# Substitutions in a minibinder against a gluconate 2-dehydrogenase subunit 3 family protein

Our target is a gluconate 2-dehydrogenase subunit 3 family protein from an unclassified Pseudorhodobacter.

Target sequence: MEKLHSTLPLIADQATRPNAARDFTAAFFALYEAQAAGLTKAQQETVDRFLIGSAHILEPALPFLDYNLSDRIEARLASGAQADDWPIICQLRSTLEALKELYDLHLPVADLIPDDPDLDQALRDHAKGATGVTAPKGFPDSHWWWAQAKA

Starting minibinder, 90 residues: MRLKQIGIEKKPWRMVLRLIDLDDPSTTYLLIINRVKREGKPPEYHVALIDEKSDEYIFVKGEFKEAVEEALESLNSEEGLEIARELSKQ

Backbone model:
Amino acid sequence: MEKLHSTLPLIADQATRPNAARDFTAAFFALYEAQAAGLTKAQQETVDRFLIGSAHILEPALPFLDYNLSDRIEARLASGAQADDWPIICQLRSTLEALKELYDLHLPVADLIPDDPDLDQALRDHAKGATGVTAPKGFPDSHWWWAQAKA
Amino acid sequence: MRLKQIGIEKKPWRMVLRLIDLDDPSTTYLLIINRVKREGKPPEYHVALIDEKSDEYIFVKGEFKEAVEEALESLNSEEGLEIARELSKQ
Repeated sequence: MEKLHSTLPLIADQATRPNAARDFTAAFFALYEAQAAGLTKAQQETVDRFLIGSAHILEPALPFLDYNLSDRIEARLASGAQADDWPIICQLRSTLEALKELYDLHLPVADLIPDDPDLDQALRDHAKGATGVTAPKGFPDSHWWWAQAKA
Repeated sequence: MRLKQIGIEKKPWRMVLRLIDLDDPSTTYLLIINRVKREGKPPEYHVALIDEKSDEYIFVKGEFKEAVEEALESLNSEEGLEIARELSKQ
């Protein structure tokens, strides 16, 4: 609970500043991770109010966040995607999907952050060399990239 | 202010332009344009403009809007003209 109170205002602040995109990514992924693992009813209500209240802040930032997250994934893939890269790539890809999932009721996120089949194909191609990656607790099967190491 | 494209990256839904200010060439911007396709409707464009020196978001209005539209028109492409036209309506 205390972590939510300090984390949520930082997410909103970081969304207004392109140079904070790395901090935004880490904080937003942590929010999604906490929700996926299970929040109390009171915690979920706090997150829901935050998502409603921050949608107008996030919407103008979405073109940059989409670009920033995708570019960071592509850069790690282009440099050869070492074994240490794969957990980070999966976190970045899940952050991109979490933006869609968490804001789906408040923004037309499927239109604002469309699927990138070229990026996803690159993820499938590189996953053949990935090992030892496990999705965080409660993550949905739709985040398939965590499981690709078995292919 | 006169902006000129000096770099372009494209995906089917996203165009990214790097723009230089011809009146102050130490200044560059990153223009990110997401195209939202809707069935039976004209596409919508959502833009973010960033000053690469200060790393700040810039509202695309007034002088910046005019300069961005001129930069898009100068691409001499159907897509650039379409985006400029749609931005002029906002």

Every structure and effect we discuss is a computed prediction, and none has been confirmed by experiment.

## Trp13 to Tyr and Leu30 to Met

The starting design is our reference, the best so far, and we change its Trp13 to Tyr and Leu30 to Met. Trp13, in a loop, rests against target Pro114 and Asp116, while Leu30, on strand 3, meets target Tyr67.

The pair is predicted to destabilize the complex severely. The variant has no reliable placement on the target, and we cannot yet tell which substitution is responsible.

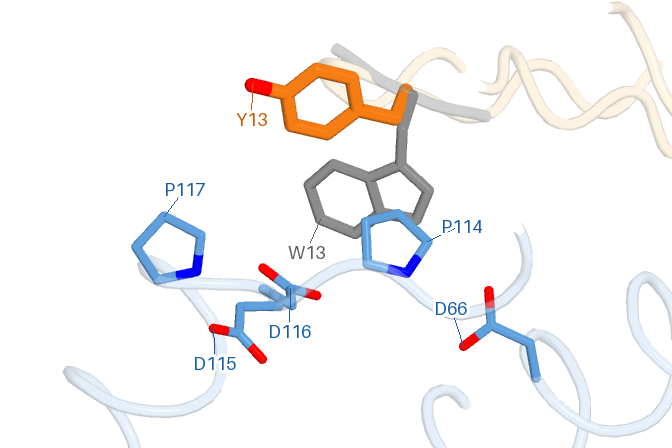
Trp13 to Tyr overlaid on the reference pose, with the old side chain gray, the new one orange, and target residues including Pro114 and Asp116 blue. The close-ups each come from a single predicted structure, whose polar contacts are dashed; some don't hold up in repeat predictions, and the text doesn't count them.

## His46 to Trp and Ile50 to Tyr

On strand 4, we change His46 to Trp and Ile50 to Tyr. The histidine touches target Leu112, and the isoleucine touches target Pro18 and Phe64.

This variant is expected to help, and it becomes the reference. Trp46 spreads across target Glu59, Pro60, Pro63 and Leu112, while Tyr50 keeps Pro18. Binder Phe59 picks up target Pro60, although binder Arg38 loses its salt bridge to target Asp111. Broader nonpolar packing may explain the gain, but the credit belongs to the pair.

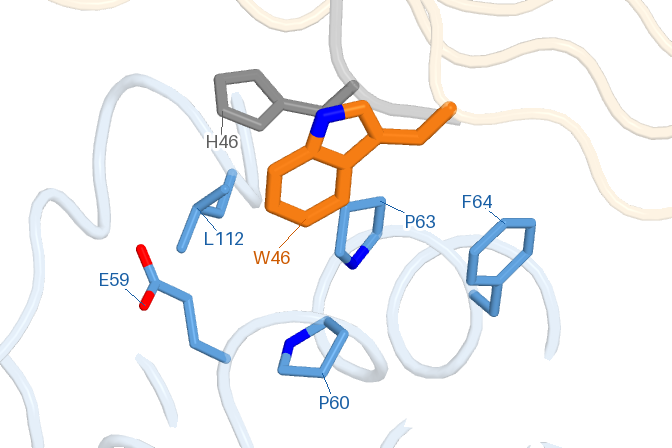
His46 to Trp, with target Glu59, Pro60, Pro63, Phe64 and Leu112.

## Trp13 to Tyr

Now we take Trp13 to Tyr alone, replacing the ring that lies against target Pro114 and Asp116.

It is expected to hurt badly, and no dependable pose emerges. Being aromatic is apparently not enough here: the site may need the size or shape of tryptophan's fused rings.

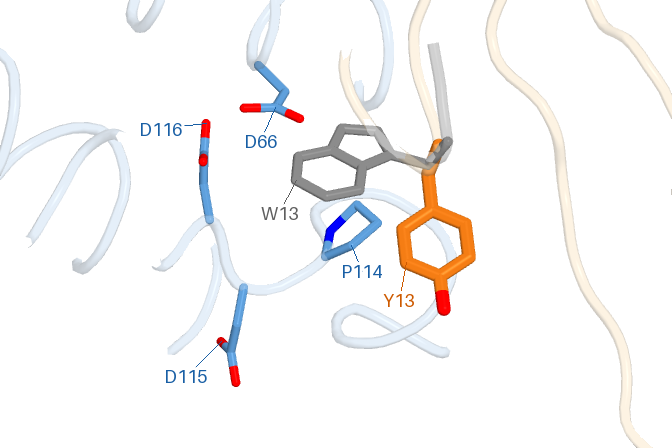
Trp13 to Tyr overlaid on the reference pose, near target Asp66, Pro114, Asp115 and Asp116.

## Asp55 to Gln

On strand 5, we change Asp55 to Gln. In the reference, this aspartate leans against target Arg17.

The substitution is predicted to destabilize the complex. The binder shifts, and Gln55 finds no lasting partner. A short, negative side chain plausibly suits the neighborhood of an arginine better than a longer, neutral one.

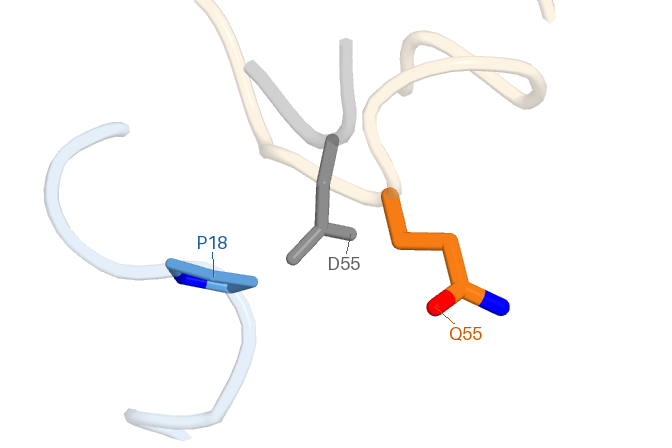
Asp55 to Gln near target Pro18, with the old binder overlaid on the new pose.

## Asn34 to Ser and Trp46 to Arg

Next we combine Asn34 to Ser with Trp46 to Arg. Asn34, on strand 3, touches target Pro63, and Trp46 covers target Glu59, Pro60, Pro63 and Leu112.

Together they are expected to hurt. In a shifted pose, Arg46 hydrogen bonds to the target backbone at Glu59 and Pro60, and Ser34 only grazes Pro63. Binder Ile32 and Tyr50 lose target Phe64 and Pro18, respectively. The new hydrogen bonds probably fail to repay the lost packing.

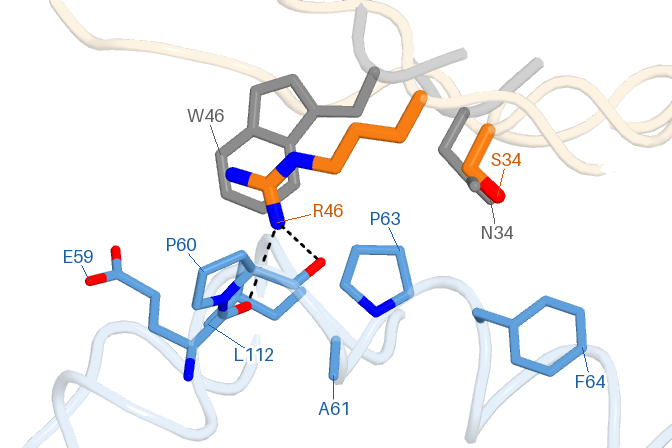
Trp46 to Arg and Asn34 to Ser, with target residues including Glu59, Pro60, Pro63 and Leu112.

## Leu30 to Ile

Changing Leu30 to Ile moves the branch point of a side chain that now only brushes target Tyr67.

We see a predicted destabilization. Ile30 touches Tyr67 just as lightly, but the pose moves. Binder Arg38 gains a salt bridge to target Glu59, while binder Trp46 loses that glutamate and binder Ile32 loses target Phe64. Branching nearer the backbone may disturb neighboring side chains.

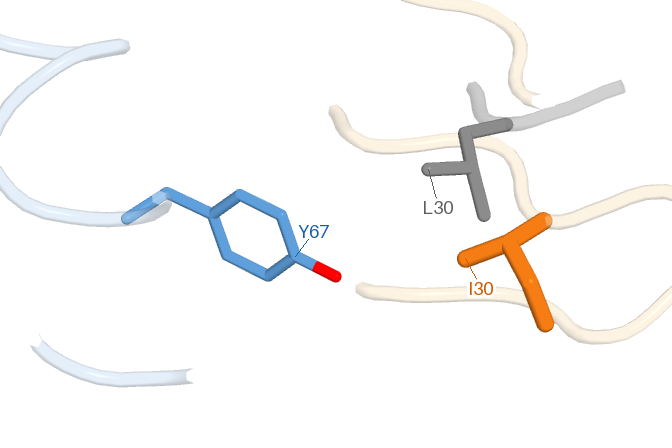
Leu30 to Ile beside target Tyr67.

## Arg14 to Val and Ile32 to Val

Here we change Arg14 to Val and Ile32 to Val. Arg14, on strand 2, forms a salt bridge with target Asp66 and lies against Tyr67. Ile32, on strand 3, contacts target Phe64 and Tyr67.

This variant is expected to hurt greatly, and its position on the target becomes uncertain. Valine cannot supply arginine's charge or isoleucine's reach, and either loss could matter.

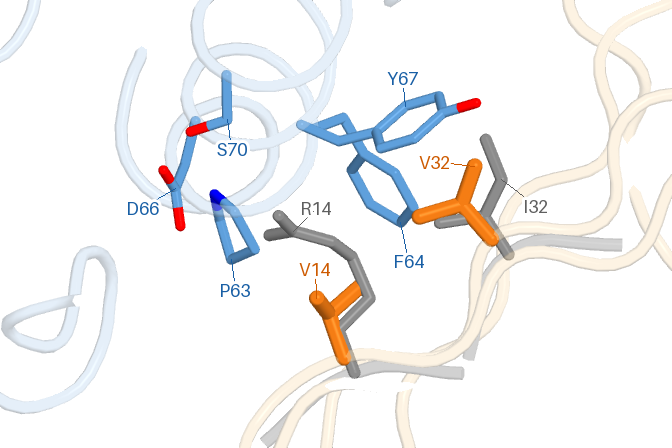
Arg14 to Val and Ile32 to Val overlaid on the reference pose, near target Phe64, Asp66 and Tyr67.

## Trp13 to Arg and Trp46 to Leu

We now pair Trp13 to Arg with Trp46 to Leu. The first tryptophan meets target Pro114 and Asp116, and the second spans target Glu59, Pro60, Pro63 and Leu112.

The prediction is a strongly destabilized complex, with no trustworthy pose. Arginine could in principle pair with an aspartate, and leucine stays hydrophobic, but together they seem unable to replace the broad, flat rings.

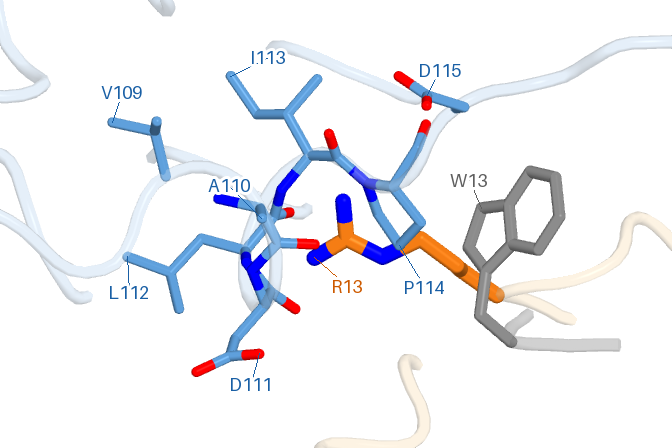
Trp13 to Arg overlaid on the reference pose, with target residues Val109 through Asp115.

## Trp13 to His and Glu39 to Tyr

This variant carries Trp13 to His and Glu39 to Tyr, both in loops. Trp13 sits against target Pro114 and Asp116, whereas Glu39 has no regular target partner.

The combination is expected to hurt severely, and the binder cannot be placed reliably. Given what tyrosine does at position 13, we suspect histidine's smaller ring, though Tyr39 may contribute.

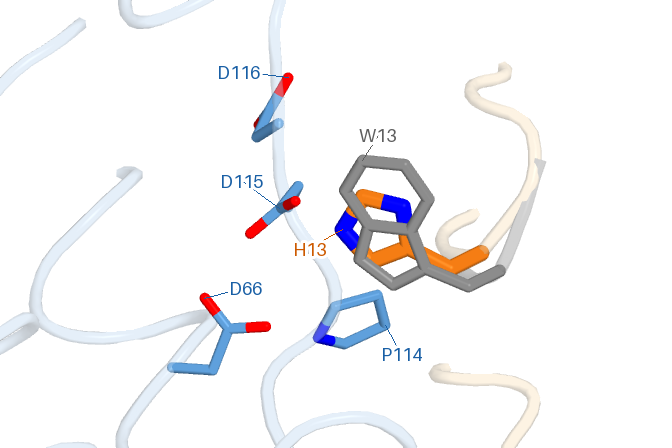
Trp13 to His, with target Asp66, Pro114, Asp115 and Asp116.

## Arg14 to Lys and Tyr57 to Phe

Consider Arg14 to Lys together with Tyr57 to Phe. Arg14 pairs with target Asp66 and touches Tyr67, while Tyr57, on strand 5, just reaches target Thr16.

The pair is predicted to destabilize the complex greatly, leaving no clear pose. The positive charge and the aromatic ring both survive, so the missing feature may be arginine's flat guanidinium group, tyrosine's hydroxyl, or both.

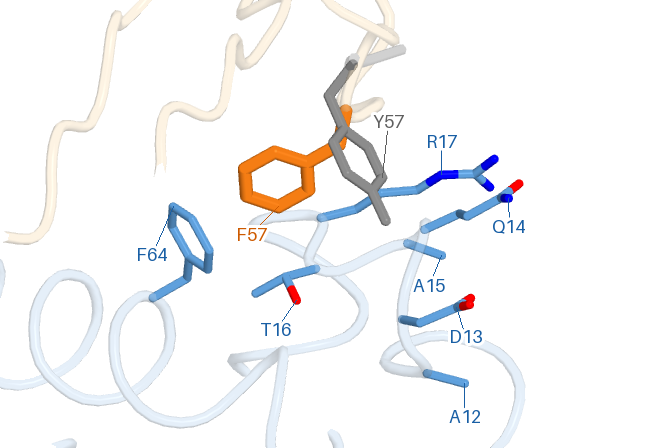
Tyr57 to Phe overlaid on the reference pose, near target Thr16, Arg17 and Phe64.

## Ile8 to Leu

On strand 1, we change Ile8 to Leu, at a position without sustained target contact.

The expected effect is essentially neutral, and we keep the reference. Leu8 does not engage the target either, and the position seems to accept either isomer.

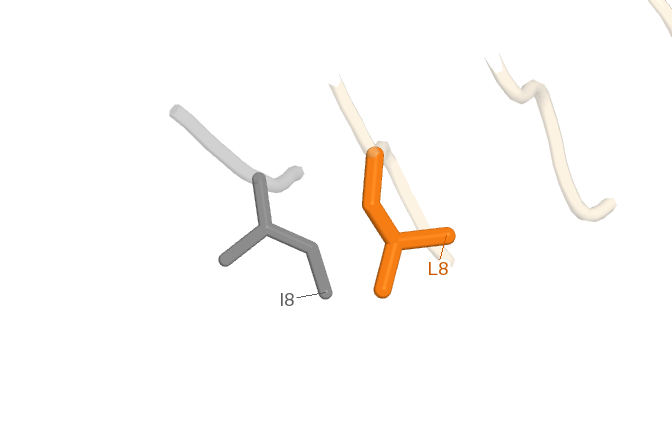
Ile8 to Leu, with no target residue close enough to draw.

## Ala48 to Phe

Back on strand 4, we change Ala48 to Phe. The alanine makes no consistent contact with the target.

This is expected to hurt badly. Phe48 does reach target Phe64, so the new contact alone does not explain the result. Perhaps the bulky ring crowds its strand neighbors, Trp46 and Tyr50.

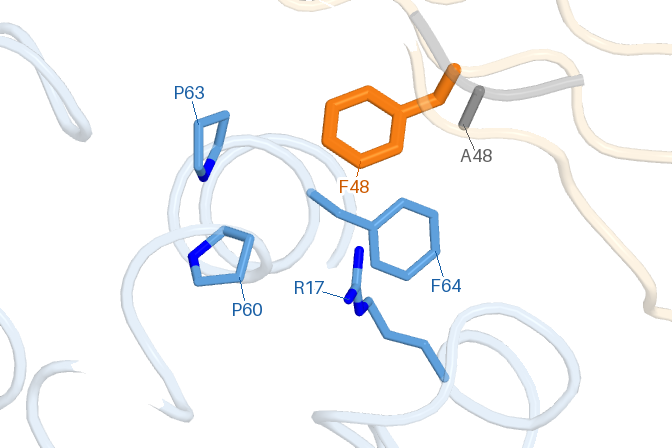
Ala48 to Phe, with target Arg17, Pro60, Pro63 and Phe64.

## Asn34 to Ser

Now we take Asn34 to Ser alone, shortening the side chain that rests on target Pro63.

The substitution is predicted to stabilize the complex, and this variant becomes the reference. Ser34 only skims target Pro63 and Leu112. Elsewhere, binder Trp13 gains a hydrogen bond to target Asp66, binder Arg14 gains one to that residue's backbone, and binder Asp55 reaches target Pro18. A smaller residue may let the surfaces settle together. The result also points to Arg46 as the likely liability in the earlier pairing.

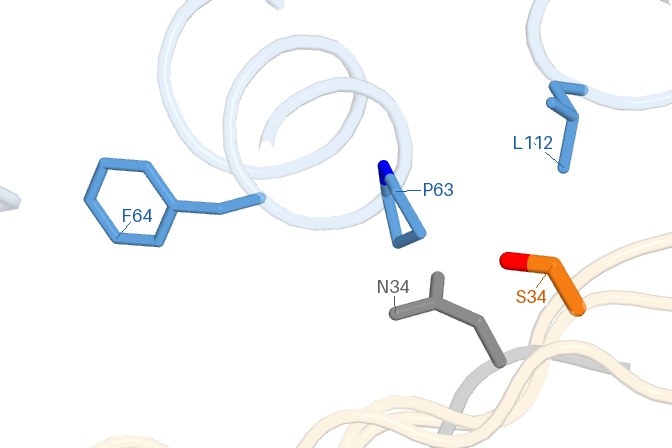
Asn34 to Ser, with target Pro63, Phe64 and Leu112.

## Trp13 to Tyr and Ala48 to Phe

With Ser34 in place, we combine Trp13 to Tyr and Ala48 to Phe. Trp13 now hydrogen bonds to target Asp66 besides touching Pro114 and Asp116, and Ala48 still lacks a target partner.

A large destabilization is predicted, without a credible pose. Each substitution is expected to hurt alone in the previous reference, and Ser34 does not rescue the pair.

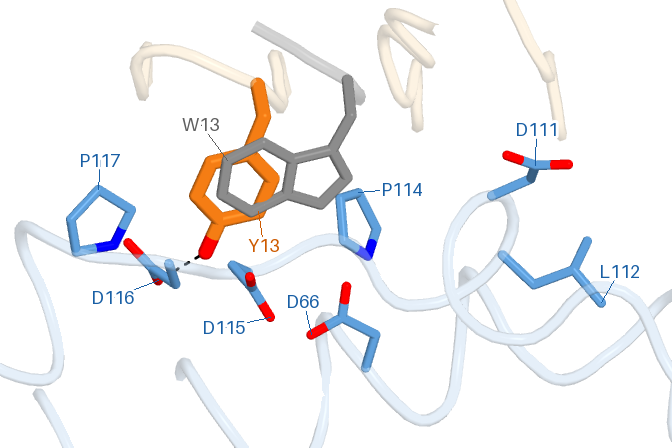
Trp13 to Tyr, with target residues including Asp66, Pro114 and Asp116.

## Ala48 to Phe alongside Ser34

We next make only Ala48 to Phe in this reference, again replacing a methyl group that has no stable target contact.

It is expected to hurt greatly. Phe48 meets target Phe64, but the binder shifts, and its Trp13 and Arg14 lose their hydrogen bonds to target Asp66. The ring may act as a wedge, making a local contact at the expense of others.

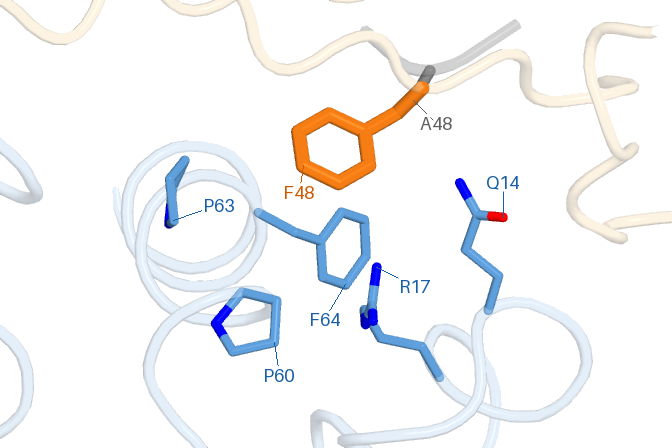
Ala48 to Phe near target Pro60, Pro63 and Phe64, with the old binder overlaid on the new pose.

## Arg2 to Lys

Near the binder's amino terminus, we change Arg2 to Lys. This loop residue has no persistent contact with the target.

The variant is predicted to destabilize the complex strongly. Lys2 has no such contact either, yet binder Leu30 loses target Phe64, binder Asp55 loses target Pro18, and binder Tyr50 loses a hydrogen bond to the backbone of target Pro60. The effect looks indirect, and the contacts do not reveal its route.

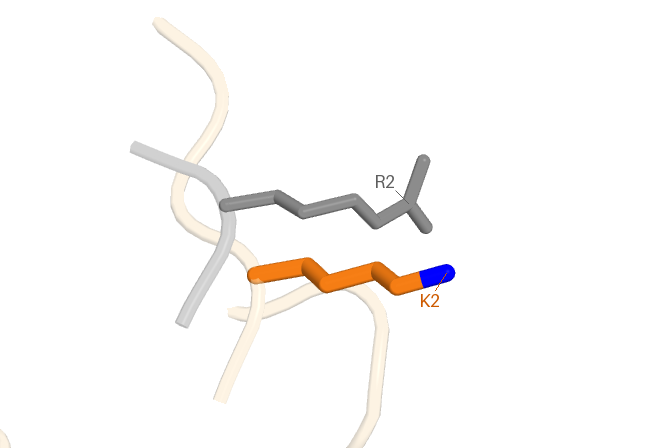
Arg2 to Lys, with no target residue near enough to show.

## Lys37 to Glu and Phe59 to Glu

We change the binder's Lys37 to Glu and Phe59 to Glu. Lys37, in a loop, lightly touches target Asp111, and Phe59, on strand 5, lies against target Glu59 and Pro60.

These substitutions are expected to hurt severely, and no convincing pose remains. Both put negative charge near acidic target residues, and one also removes a packing ring, so repulsion and lost packing are both plausible.

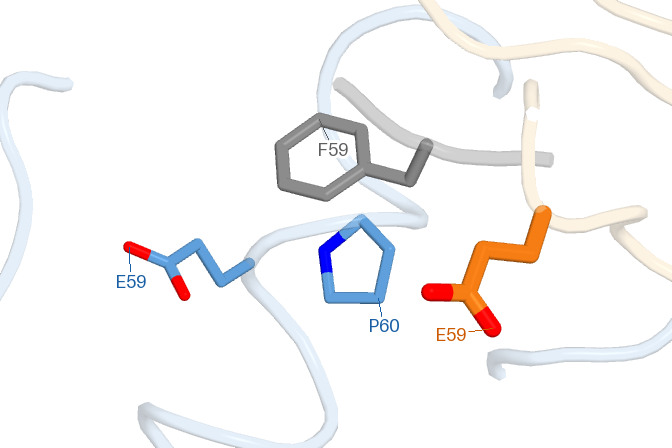
Binder Phe59 to Glu overlaid on the reference pose, beside target Glu59 and Pro60.

## What this target wants from a binder

The best design carries His46 to Trp, Ile50 to Tyr and Asn34 to Ser. Together they are predicted to stabilize the complex greatly relative to the start, with a confidently modelled interface.

Final sequence: MRLKQIGIEKKPWRMVLRLIDLDDPSTTYLLIISRVKREGKPPEYWVALYDEKSDEYIFVKGEFKEAVEEALESLNSEEGLEIARELSKQ

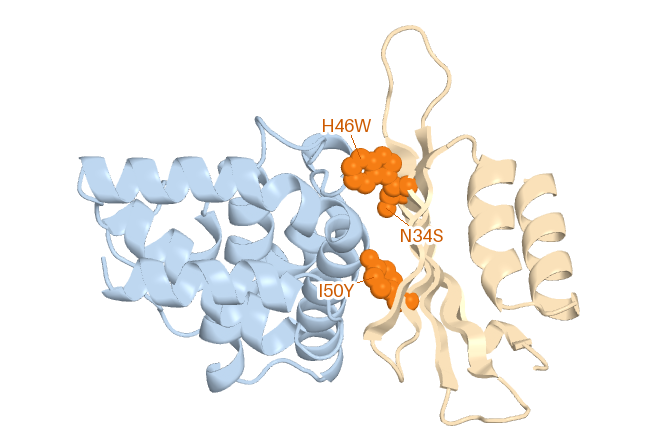
The final complex, with the target pale blue, the binder pale orange, and the substituted Ser34, Trp46 and Tyr50 as orange spheres.

The predictions favor a sheet that lays nonpolar side chains, here Val16, Leu30 and Ile32, against the target helix bearing Pro63, Phe64 and Tyr67. Aromatic residues extend that surface. Binder Trp46 now meets target Glu59, Pro108 and Leu112, binder Tyr50 meets target Pro18 and Phe64, and binder Tyr57 and Phe59 meet target Pro60.

They also favor tryptophan at binder position 13, where it can both cover target Pro114 and hydrogen bond to Asp66. Positive side chains answer the target's acids: binder Arg14 pairs with Asp66, binder Lys11 with Glu74 and Asp116, and binder Lys61 with Glu59. Beside target Arg17 through Asn19, binder position 55 prefers aspartate to glutamine.

Small residues fare better at binder positions 34 and 48. The predictions argue against bulk at 48 and, less certainly because the evidence comes from pairs, against replacing Trp46 or adding acids opposite acids. They also counsel care with conservative substitutions, since even Leu30 to Ile and Arg2 to Lys are expected to hurt.